User: What must a binder do to hold this phytanoyl-CoA dioxygenase family protein, from Bacteroidota? The site is mostly greasy, but it also has charged side chains and backbone groups able to hydrogen-bond, so grease alone may not satisfy it. Here are the two chains.
Target: MLAGIEAVLGREYKLSSLNYRAAKPGKGHQKLHVDWKNTVVNGAYQVCNSIWLLDDFTESNGSTRIVPKTHKLNRLPDEVMADPNDKHPDEIRIIAPAGSVFIFNSHVWHGGTTNLTDKDRRSIHSYFCNRAQPQQIDQSRYITEETLHRIGERGRYILAV
Starting binder: MSLEELAKANNAKIITLSDGTTVLVVDAGVDFAIIIPIPEEMAEAIREAAENPMALLERAFREADENPELEEELLRRLRELKS

Structure prediction before any mutation:
């Protein structure tokens, strides 16, 4: 998992936030968006997301959609599309079993889709950023003493604690 | 679903690491991957995450410390696909 983050951000990254997310029945749709709106110069990507699948992601239960290669455009979806809520002709849905982790350069155009099933589709989002950027959640304020003692030097470095 | 069916569904290439871990990498030159754990590990990963999200990261840190050559293998393979 950490190798996937490093492939996007290089070696100098940290955890920005860690959140439980669920696409509830009839919910989950999001317009296509990016997690970093400023221009990227020389492939210096600033953010990378990872989604831990607590349930299967299927074509019908609110799986994440992405538009491949859009992380290279330096264009926002609403600059190109009439309506970023629409299906993009090149979008794909992430299909994988529970227990998988989906790691993506979150400069890519992405969003949730509607969960058409009658069950929650659960996930954990671990969101990473370049160390130069502020964390969305200051991890040092919220880490427990027990967790701090269990994680190694690399873990404390990545959490910036 | 089989790995080939999952790869087709995601328009992905299959990479198998030296420990048998499967990675689906979507489209040549794409900066993302889907890591599918070995099946017997899936139930444990879900149980840990359902109770404490930080446990997922603690596991990831421990695995990287215990298996640095595997992390280096994956990083090398992903970088080759990005170019």
């Amino acid at each position: 998992m950490l190798a996937g983050i490093e492939a996007v951000l290089g070696r100098e990254y940290k955890l920005s936030s860690l959140n439980y997310r669920a696409a509830k029945p009839g919910k989950g749709h999001q317009k296509l968006h990016v997690d970093w709106k400023n221009t990227v110069v020389n492939g210096a990507y600033q953010v990378c997301n990872s989604i831990w699948l607590l349930d299967d992601f299927t074509e019908s239960n609110g799986s994440t959609r992405i538009v491949p290669k859009t992380h290279k455009l330096n264009r926002l979806p609403d600059e190109v599309m009439a309506d970023p809520n629409d299906k993009h002709p090149d979008e794909i849905r992430i299909i994988a079993p529970a227990g998988s982790v989906f790691i993506f350069n979150s400069h890519v155009w992405h969003g949730g889709t509607t969960n058409l099933t009658d069950k929650d589709r659960r996930s954990i989002h671990s969101y990473f950023c370049n160390r130069a950027q502020p964390q969305q959640i200051d991890q040092s304020r919220y880490i427990t003493e027990e967790t701090l003692h269990r994680i190694g030097e690399r873990g404390r470095y990545i959490l910036a604690v | 679903m089989s790995l080939e069916e999952l790869a087709k569904a995601n328009n992905a290439k299959i990479i198998t690491l030296s420990d048998g871990t499967t990675v689906l990498v979507v489209d040549a030159g794409v900066d993302f991957a889907i890591i599918i754990p070995i099946p017997e590990e899936m139930a444990e990963a879900i149980r840990e995450a359902a109770e404490n999200p930080m446990a997922l990261l603690e596991r990831a840190f421990r695995e990287a410390d215990e298996n640095p050559e595997l992390e280096e293998e994956l990083l090398r393979r992903l970088r080759e696909l990005k170019s």

Model: Every structure and binding effect we discuss is a computational prediction, not a laboratory measurement. In the starting model, the binder's helix 1 lies near the target's I95, strand 3 near I66 and H71, helix 3 across L18, I124 and I151, and helix 4 near A3 and A7.

User: Take a first mutant with three changes: D to L at position 27, P to V at position 53 and L to T at position 56. D27, in a loop, only grazes the target's P68 and K69. On helix 3, P53 packs against L18 and I124, and L56 against W52 and I124. What happens?

Model: The mutant is predicted to be strongly deleterious, so the start remains the best design so far. The model no longer places the binder reliably, so there are no new contacts to read. T is smaller and more polar than L, which may suit the greasy W52 and I124 poorly, but the three effects can't be separated.

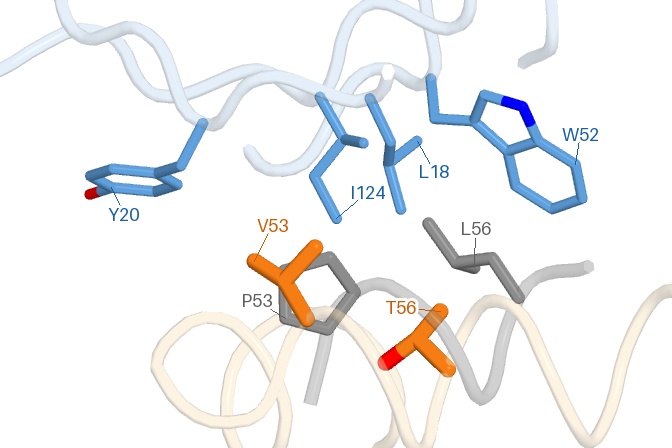
P to V at position 53 and L to T at position 56, with old side chains gray, new ones orange and the target's L18, Y20, W52 and I124 blue. These views use one predicted model apiece and draw its polar contacts as dashes; some don't hold up in repeat predictions, and the text doesn't count them.

User: Next, A to M at position 33 and L to I at position 70. A33, on strand 3, lightly touches the target's F102 and I103. L70, on helix 4, has no lasting contact.

Model: This mutant is predicted to be beneficial and becomes the best design so far. M33 packs against the target's G4 and I103, and its backbone pairs with that of I103. The binder's D31 and E71 also gain hydrogen bonds to the backbone of K69 and L2. M's longer greasy side chain probably helps; I70 still touches nothing steadily.

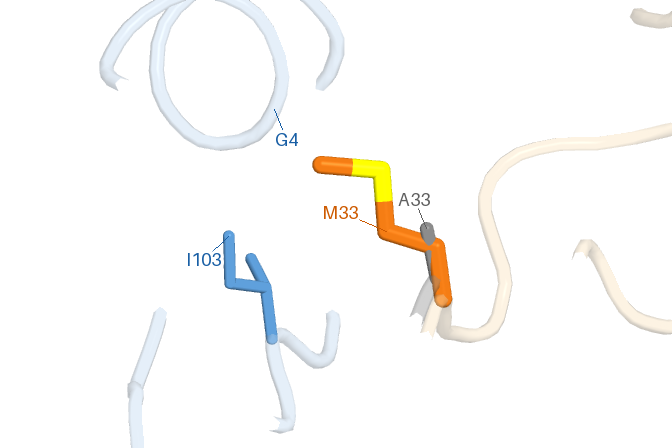
A to M at position 33, beside the target's G4 and I103.

User: Now L to W at position 6 and L to V at position 75. On helix 1, L6 packs against the target's I95 and P97. On helix 4, L75 packs against E6 and A7.

Model: The pair is predicted to be deleterious, and the best design so far stands. W6 keeps I95 and hydrogen-bonds to the backbone of R93, while V75 moves to A3. However, the binder's N10 and D31 lose their hydrogen bonds to the backbone of I95 and K69. The bulk of W may disturb its neighbors, though V75 could share the blame.

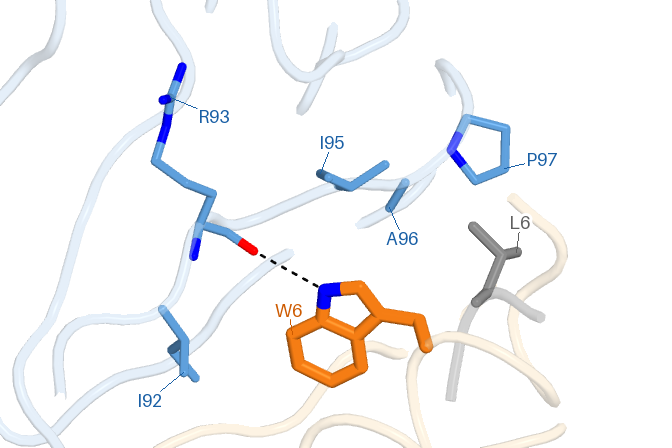
L to W at position 6, near the target's I92, R93, I95, A96 and P97.

User: What about T to G at position 21, I to T at position 46 and L to Y at position 56? T21, on strand 2, has no steady contact. I46, on helix 2, packs against the target's A98 and G99, and L56 against W52 and I124.

Model: That mutant is predicted to be deleterious and is not kept. Y56 holds W52 and I124 and adds L54, but T46 loses its steady contacts. The smaller, more polar T is a plausible weak point, although the changes came together.

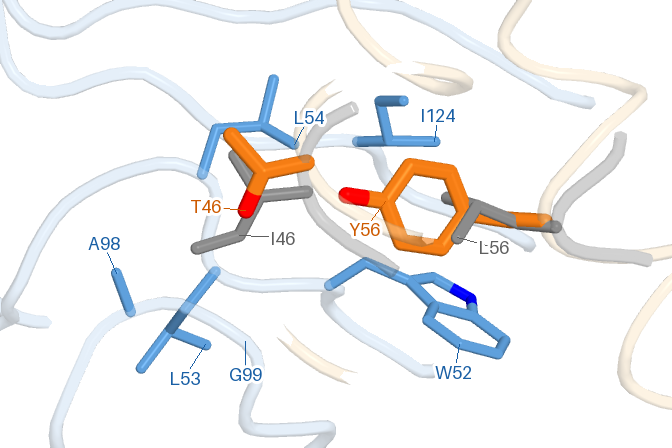
L to Y at position 56 and I to T at position 46, with the target's W52, L53, L54, A98, G99 and I124.

User: Try N to K at position 10, F to Y at position 32 and E to R at position 58. N10 hydrogen-bonds to the backbone of the target's I95. F32 packs against I66, I92, I94, F102 and F104. E58 forms a salt bridge with R150 and packs against T147 and I151.

Model: The prediction is strongly deleterious, so the best design so far is unchanged. K10 finds no steady contact, and Y32 keeps most of its greasy neighbors but not I94. R58 now sits near R150, and putting two positive charges together is the likeliest cost, though not an isolated one.

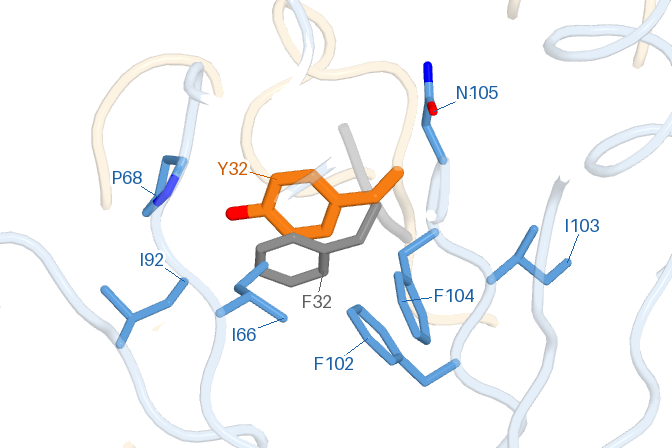
F to Y at position 32, near the target's I66, P68, I92, F102, I103, F104 and N105.

User: Then N to L at position 10 with M to G at position 33. N10 still has its hydrogen bond to the I95 backbone, and M33 its packing on G4 and I103 plus the backbone pairing.

Model: This mutant is predicted to be deleterious, and the best design so far remains. L10 only brushes the target's I92 to I95, and the hydrogen bond is gone. G33 has no side chain to pack, and its pairing with I103 disappears. Either loss could matter.

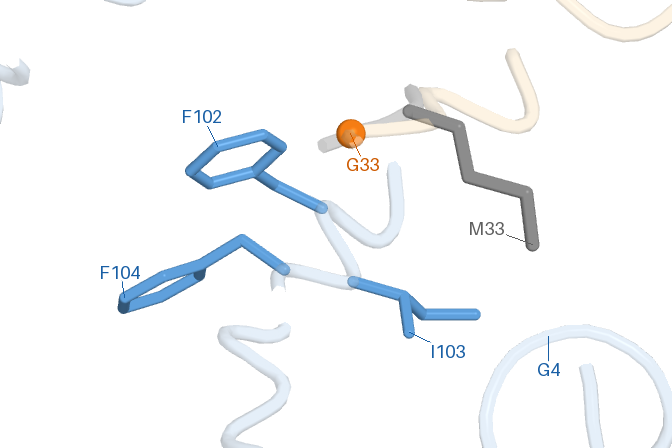
M to G at position 33, near the target's G4, F102, I103 and F104.

User: Consider I to L at position 34, I to V at position 36 and L to F at position 57. On strand 3, I34 packs against the target's I94 and A96, while I36 grazes P97 and S100. On helix 3, L57 packs against L15 and L18.

Model: It is predicted to be strongly deleterious and is set aside. Yet F57 keeps L15 and L18 and adds M1, S126 and F128; L34 trades I94 for F102; V36 is little changed. Elsewhere, the binder's M54 loses L18 and E71 loses its hydrogen bond to L2. The contacts don't account for so large a drop.

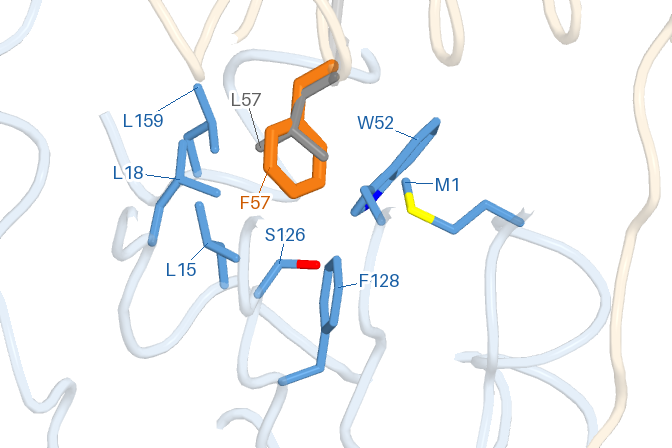
L to F at position 57, near the target's M1, L15, L18, W52, S126, F128 and L159.

User: Here is a single change: F to L at position 61. On helix 3, F61 packs against the target's L2, I151, G155, I158 and L159.

Model: The change is predicted to be neutral, so F61 stays in the best design so far. L61 retains only I151 and G155. Since L is still greasy, it may suit this patch well enough, but the contacts don't show why losing the others costs so little.

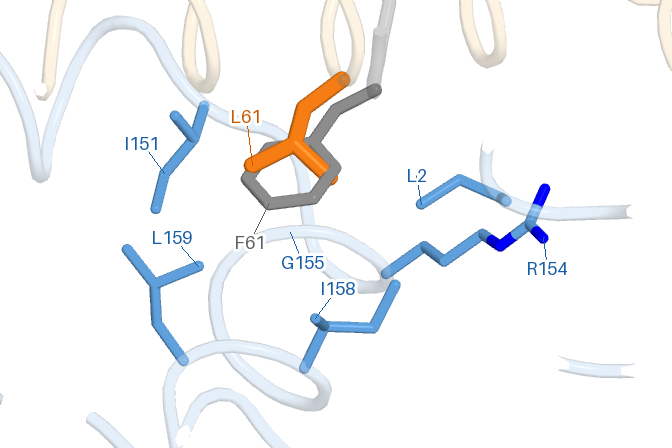
F to L at position 61, near the target's L2, I151, R154, G155, I158 and L159.

User: And D to E at position 27 with M to R at position 33? D27 packs against the target's K69, and M33 against G4 and I103, with its backbone pairing.

Model: Together they are predicted to be strongly deleterious; nothing is carried forward. Neither E27 nor R33 makes a steady contact. A charged R is probably a poor replacement for greasy M beside I103, but E27 may contribute.

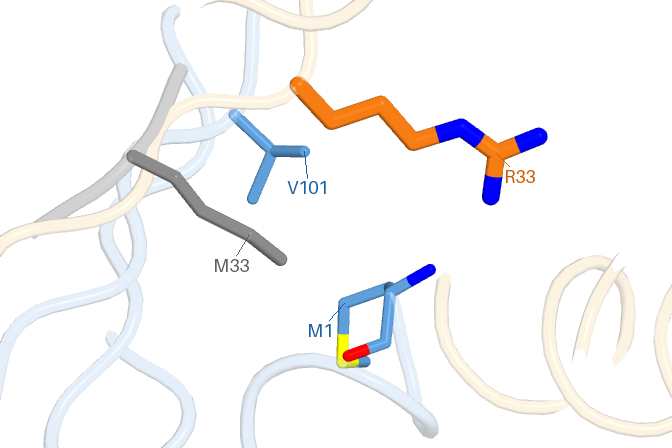
M to R at position 33, with the old binder laid onto the new pose and the target's M1 and V101 shown.

User: Back to position 6, with L to Y alone. L6 packs against the target's I95 and P97.

Model: This one is predicted to be beneficial and becomes the best design so far. Y6 gives up P97 but still packs against I95, and it hydrogen-bonds to the backbone of R93 and I95. Y offers both an aromatic ring and a polar hydroxyl, which probably suits this mixed spot.

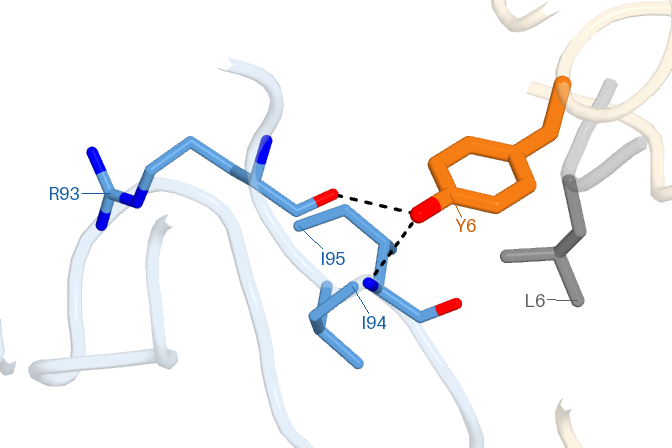
L to Y at position 6, with the old binder laid onto the new pose and the target's R93, I94 and I95 shown.

User: Now I to P at position 35, on strand 3. I35 packs against the target's M1, and its backbone pairs with V101.

Model: The change is predicted to be strongly deleterious, so I35 stays. P35 only grazes S100 and the V101 pairing is lost, as is the pairing between the binder's D31 and the target's N105. P lacks the backbone N–H that other residues offer, a likely handicap in a paired strand.

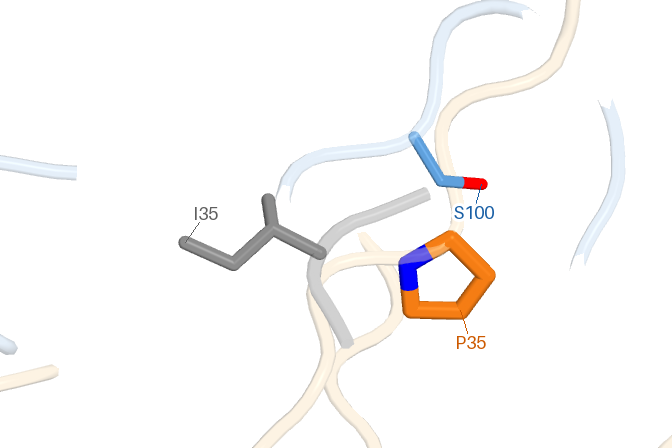
I to P at position 35, with the old binder laid onto the new pose and the target's S100 shown.

User: How about L to I at position 75? On helix 4, L75 now packs against the target's A3 and E6.

Model: It is predicted to be neutral, and the best design so far is kept. I75 still packs against A3 but not E6. The binder's D65 loses a salt bridge with R154, while M42 gains G99. I and L are similar in size and greasiness, which fits the small effect.

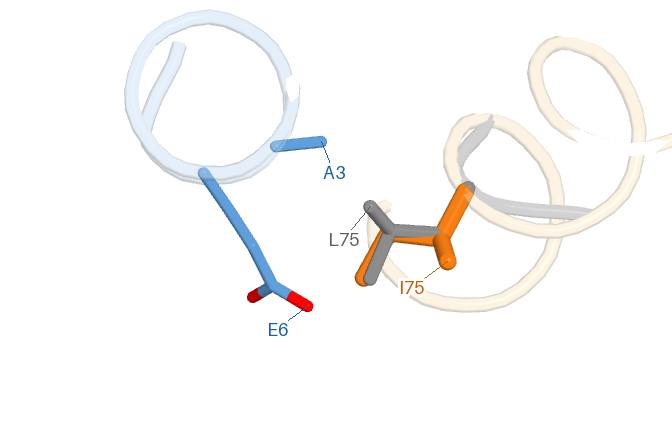
L to I at position 75, near the target's A3 and E6.

User: Next, I to S at position 35 and A to P at position 50. I35 has the same contacts as before; A50, on helix 2, just touches the target's L54 and R122.

Model: The prediction is strongly deleterious, and the best design so far holds. S35 makes only light contacts and, like P35, loses the V101 pairing; P50 merely brushes Y20 and I124. S is small and polar, so it probably replaces I poorly, but P50 could also contribute.

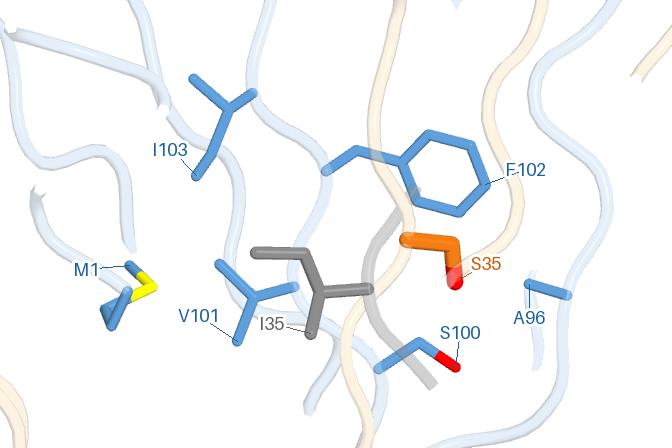
I to S at position 35, near the target's M1, A96, S100, V101, F102 and I103.

User: Three more together: I to L at position 14, A to I at position 45 and L to A at position 75. I14, on strand 1, and A45, on helix 2, have no steady contact. L75 packs against the target's A3 and E6.

Model: This mutant is predicted to be beneficial and becomes the best design so far. L14 still touches nothing steadily, I45 grazes G99, and A75 barely reaches A3. The contacts don't explain the gain, and no single change can be credited.

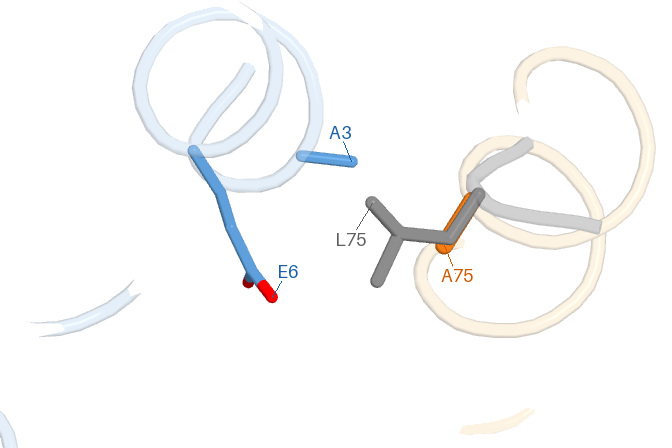
L to A at position 75, near the target's A3 and E6.

User: Then F to Y at position 32, P to D at position 53 and D to Y at position 65. F32 packs against the target's I66, I92, F102 and F104, P53 against L18 and I124, and D65 forms a salt bridge with R154.

Model: It is predicted to be strongly deleterious and is dropped. The binder shifts on the target: Y32 only skims I103 and F104, D53 has no steady contact, and Y65 swaps the salt bridge for packing on L2. A charged D probably fits poorly near greasy L18 and I124, but the effects are entangled.

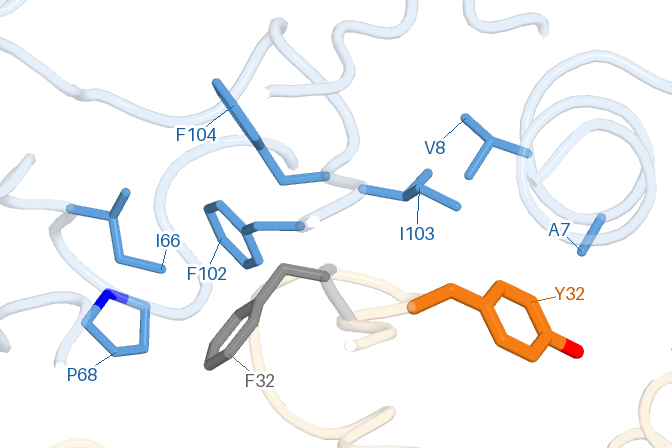
F to Y at position 32, near the target's A7, V8, I66, P68, F102, I103 and F104.

User: What of E to F at position 71 and L to M at position 78? On helix 4, E71 hydrogen-bonds to the backbone of the target's M1 and A3, and L78 lightly touches A3 and A7.

Model: The pair is predicted to be deleterious, so neither change is kept. F71 packs against L2 and A3, and M78 against A3, but the binder's Y6 loses its contacts with R93 and I95. F can't replace the hydrogen bonds of E, a plausible cost, though M78 isn't ruled out.

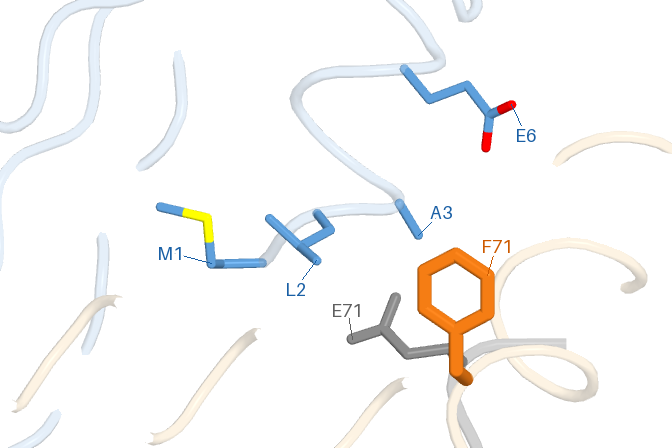
E to F at position 71, near the target's M1, L2, A3 and E6.

User: So which design finishes on top, and what does it teach?

Model: The overall best is the mutant that brought in L14, I45 and A75, on top of M33, I70 and Y6. It is predicted to be strongly beneficial relative to the start, with a confidently modelled interface.
Final binder: MSLEEYAKANNAKLITLSDGTTVLVVDAGVDFMIIIPIPEEMAEIIREAAENPMALLERAFREADENPEIEEELARRLRELKS

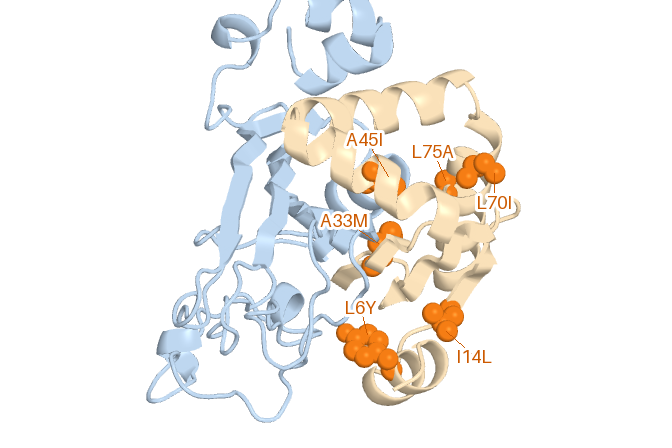
The whole final complex, target pale blue and binder pale orange, with side chains that differ from the start as orange spheres.

On strand 3, the predictions favor a greasy I at position 35, where both P and S fare badly, and a long greasy M at 33, where G and R do worse in combined mutants. F at 32 looks preferable to Y, though Y was never tried there alone.

On helix 3, they favor greasy residues at 53, 56 and 57, facing the target's L15, L18, W52 and I124, with the doubt that every change there had company. Position 61 accepts F or L. An acid at 58 suits the target's R150; avoid a positive charge there.

On helix 1, Y at 6 serves both the greasy I95 and nearby backbone, while N at 10 looks safer than K or L. On helix 4, E at 71 can hydrogen-bond to the target's backbone, whereas 75 tolerates I and, in the best design, A. Above all, the predictions favor grease against grease, opposite charges near R150 and R154, and an undisturbed strand 3.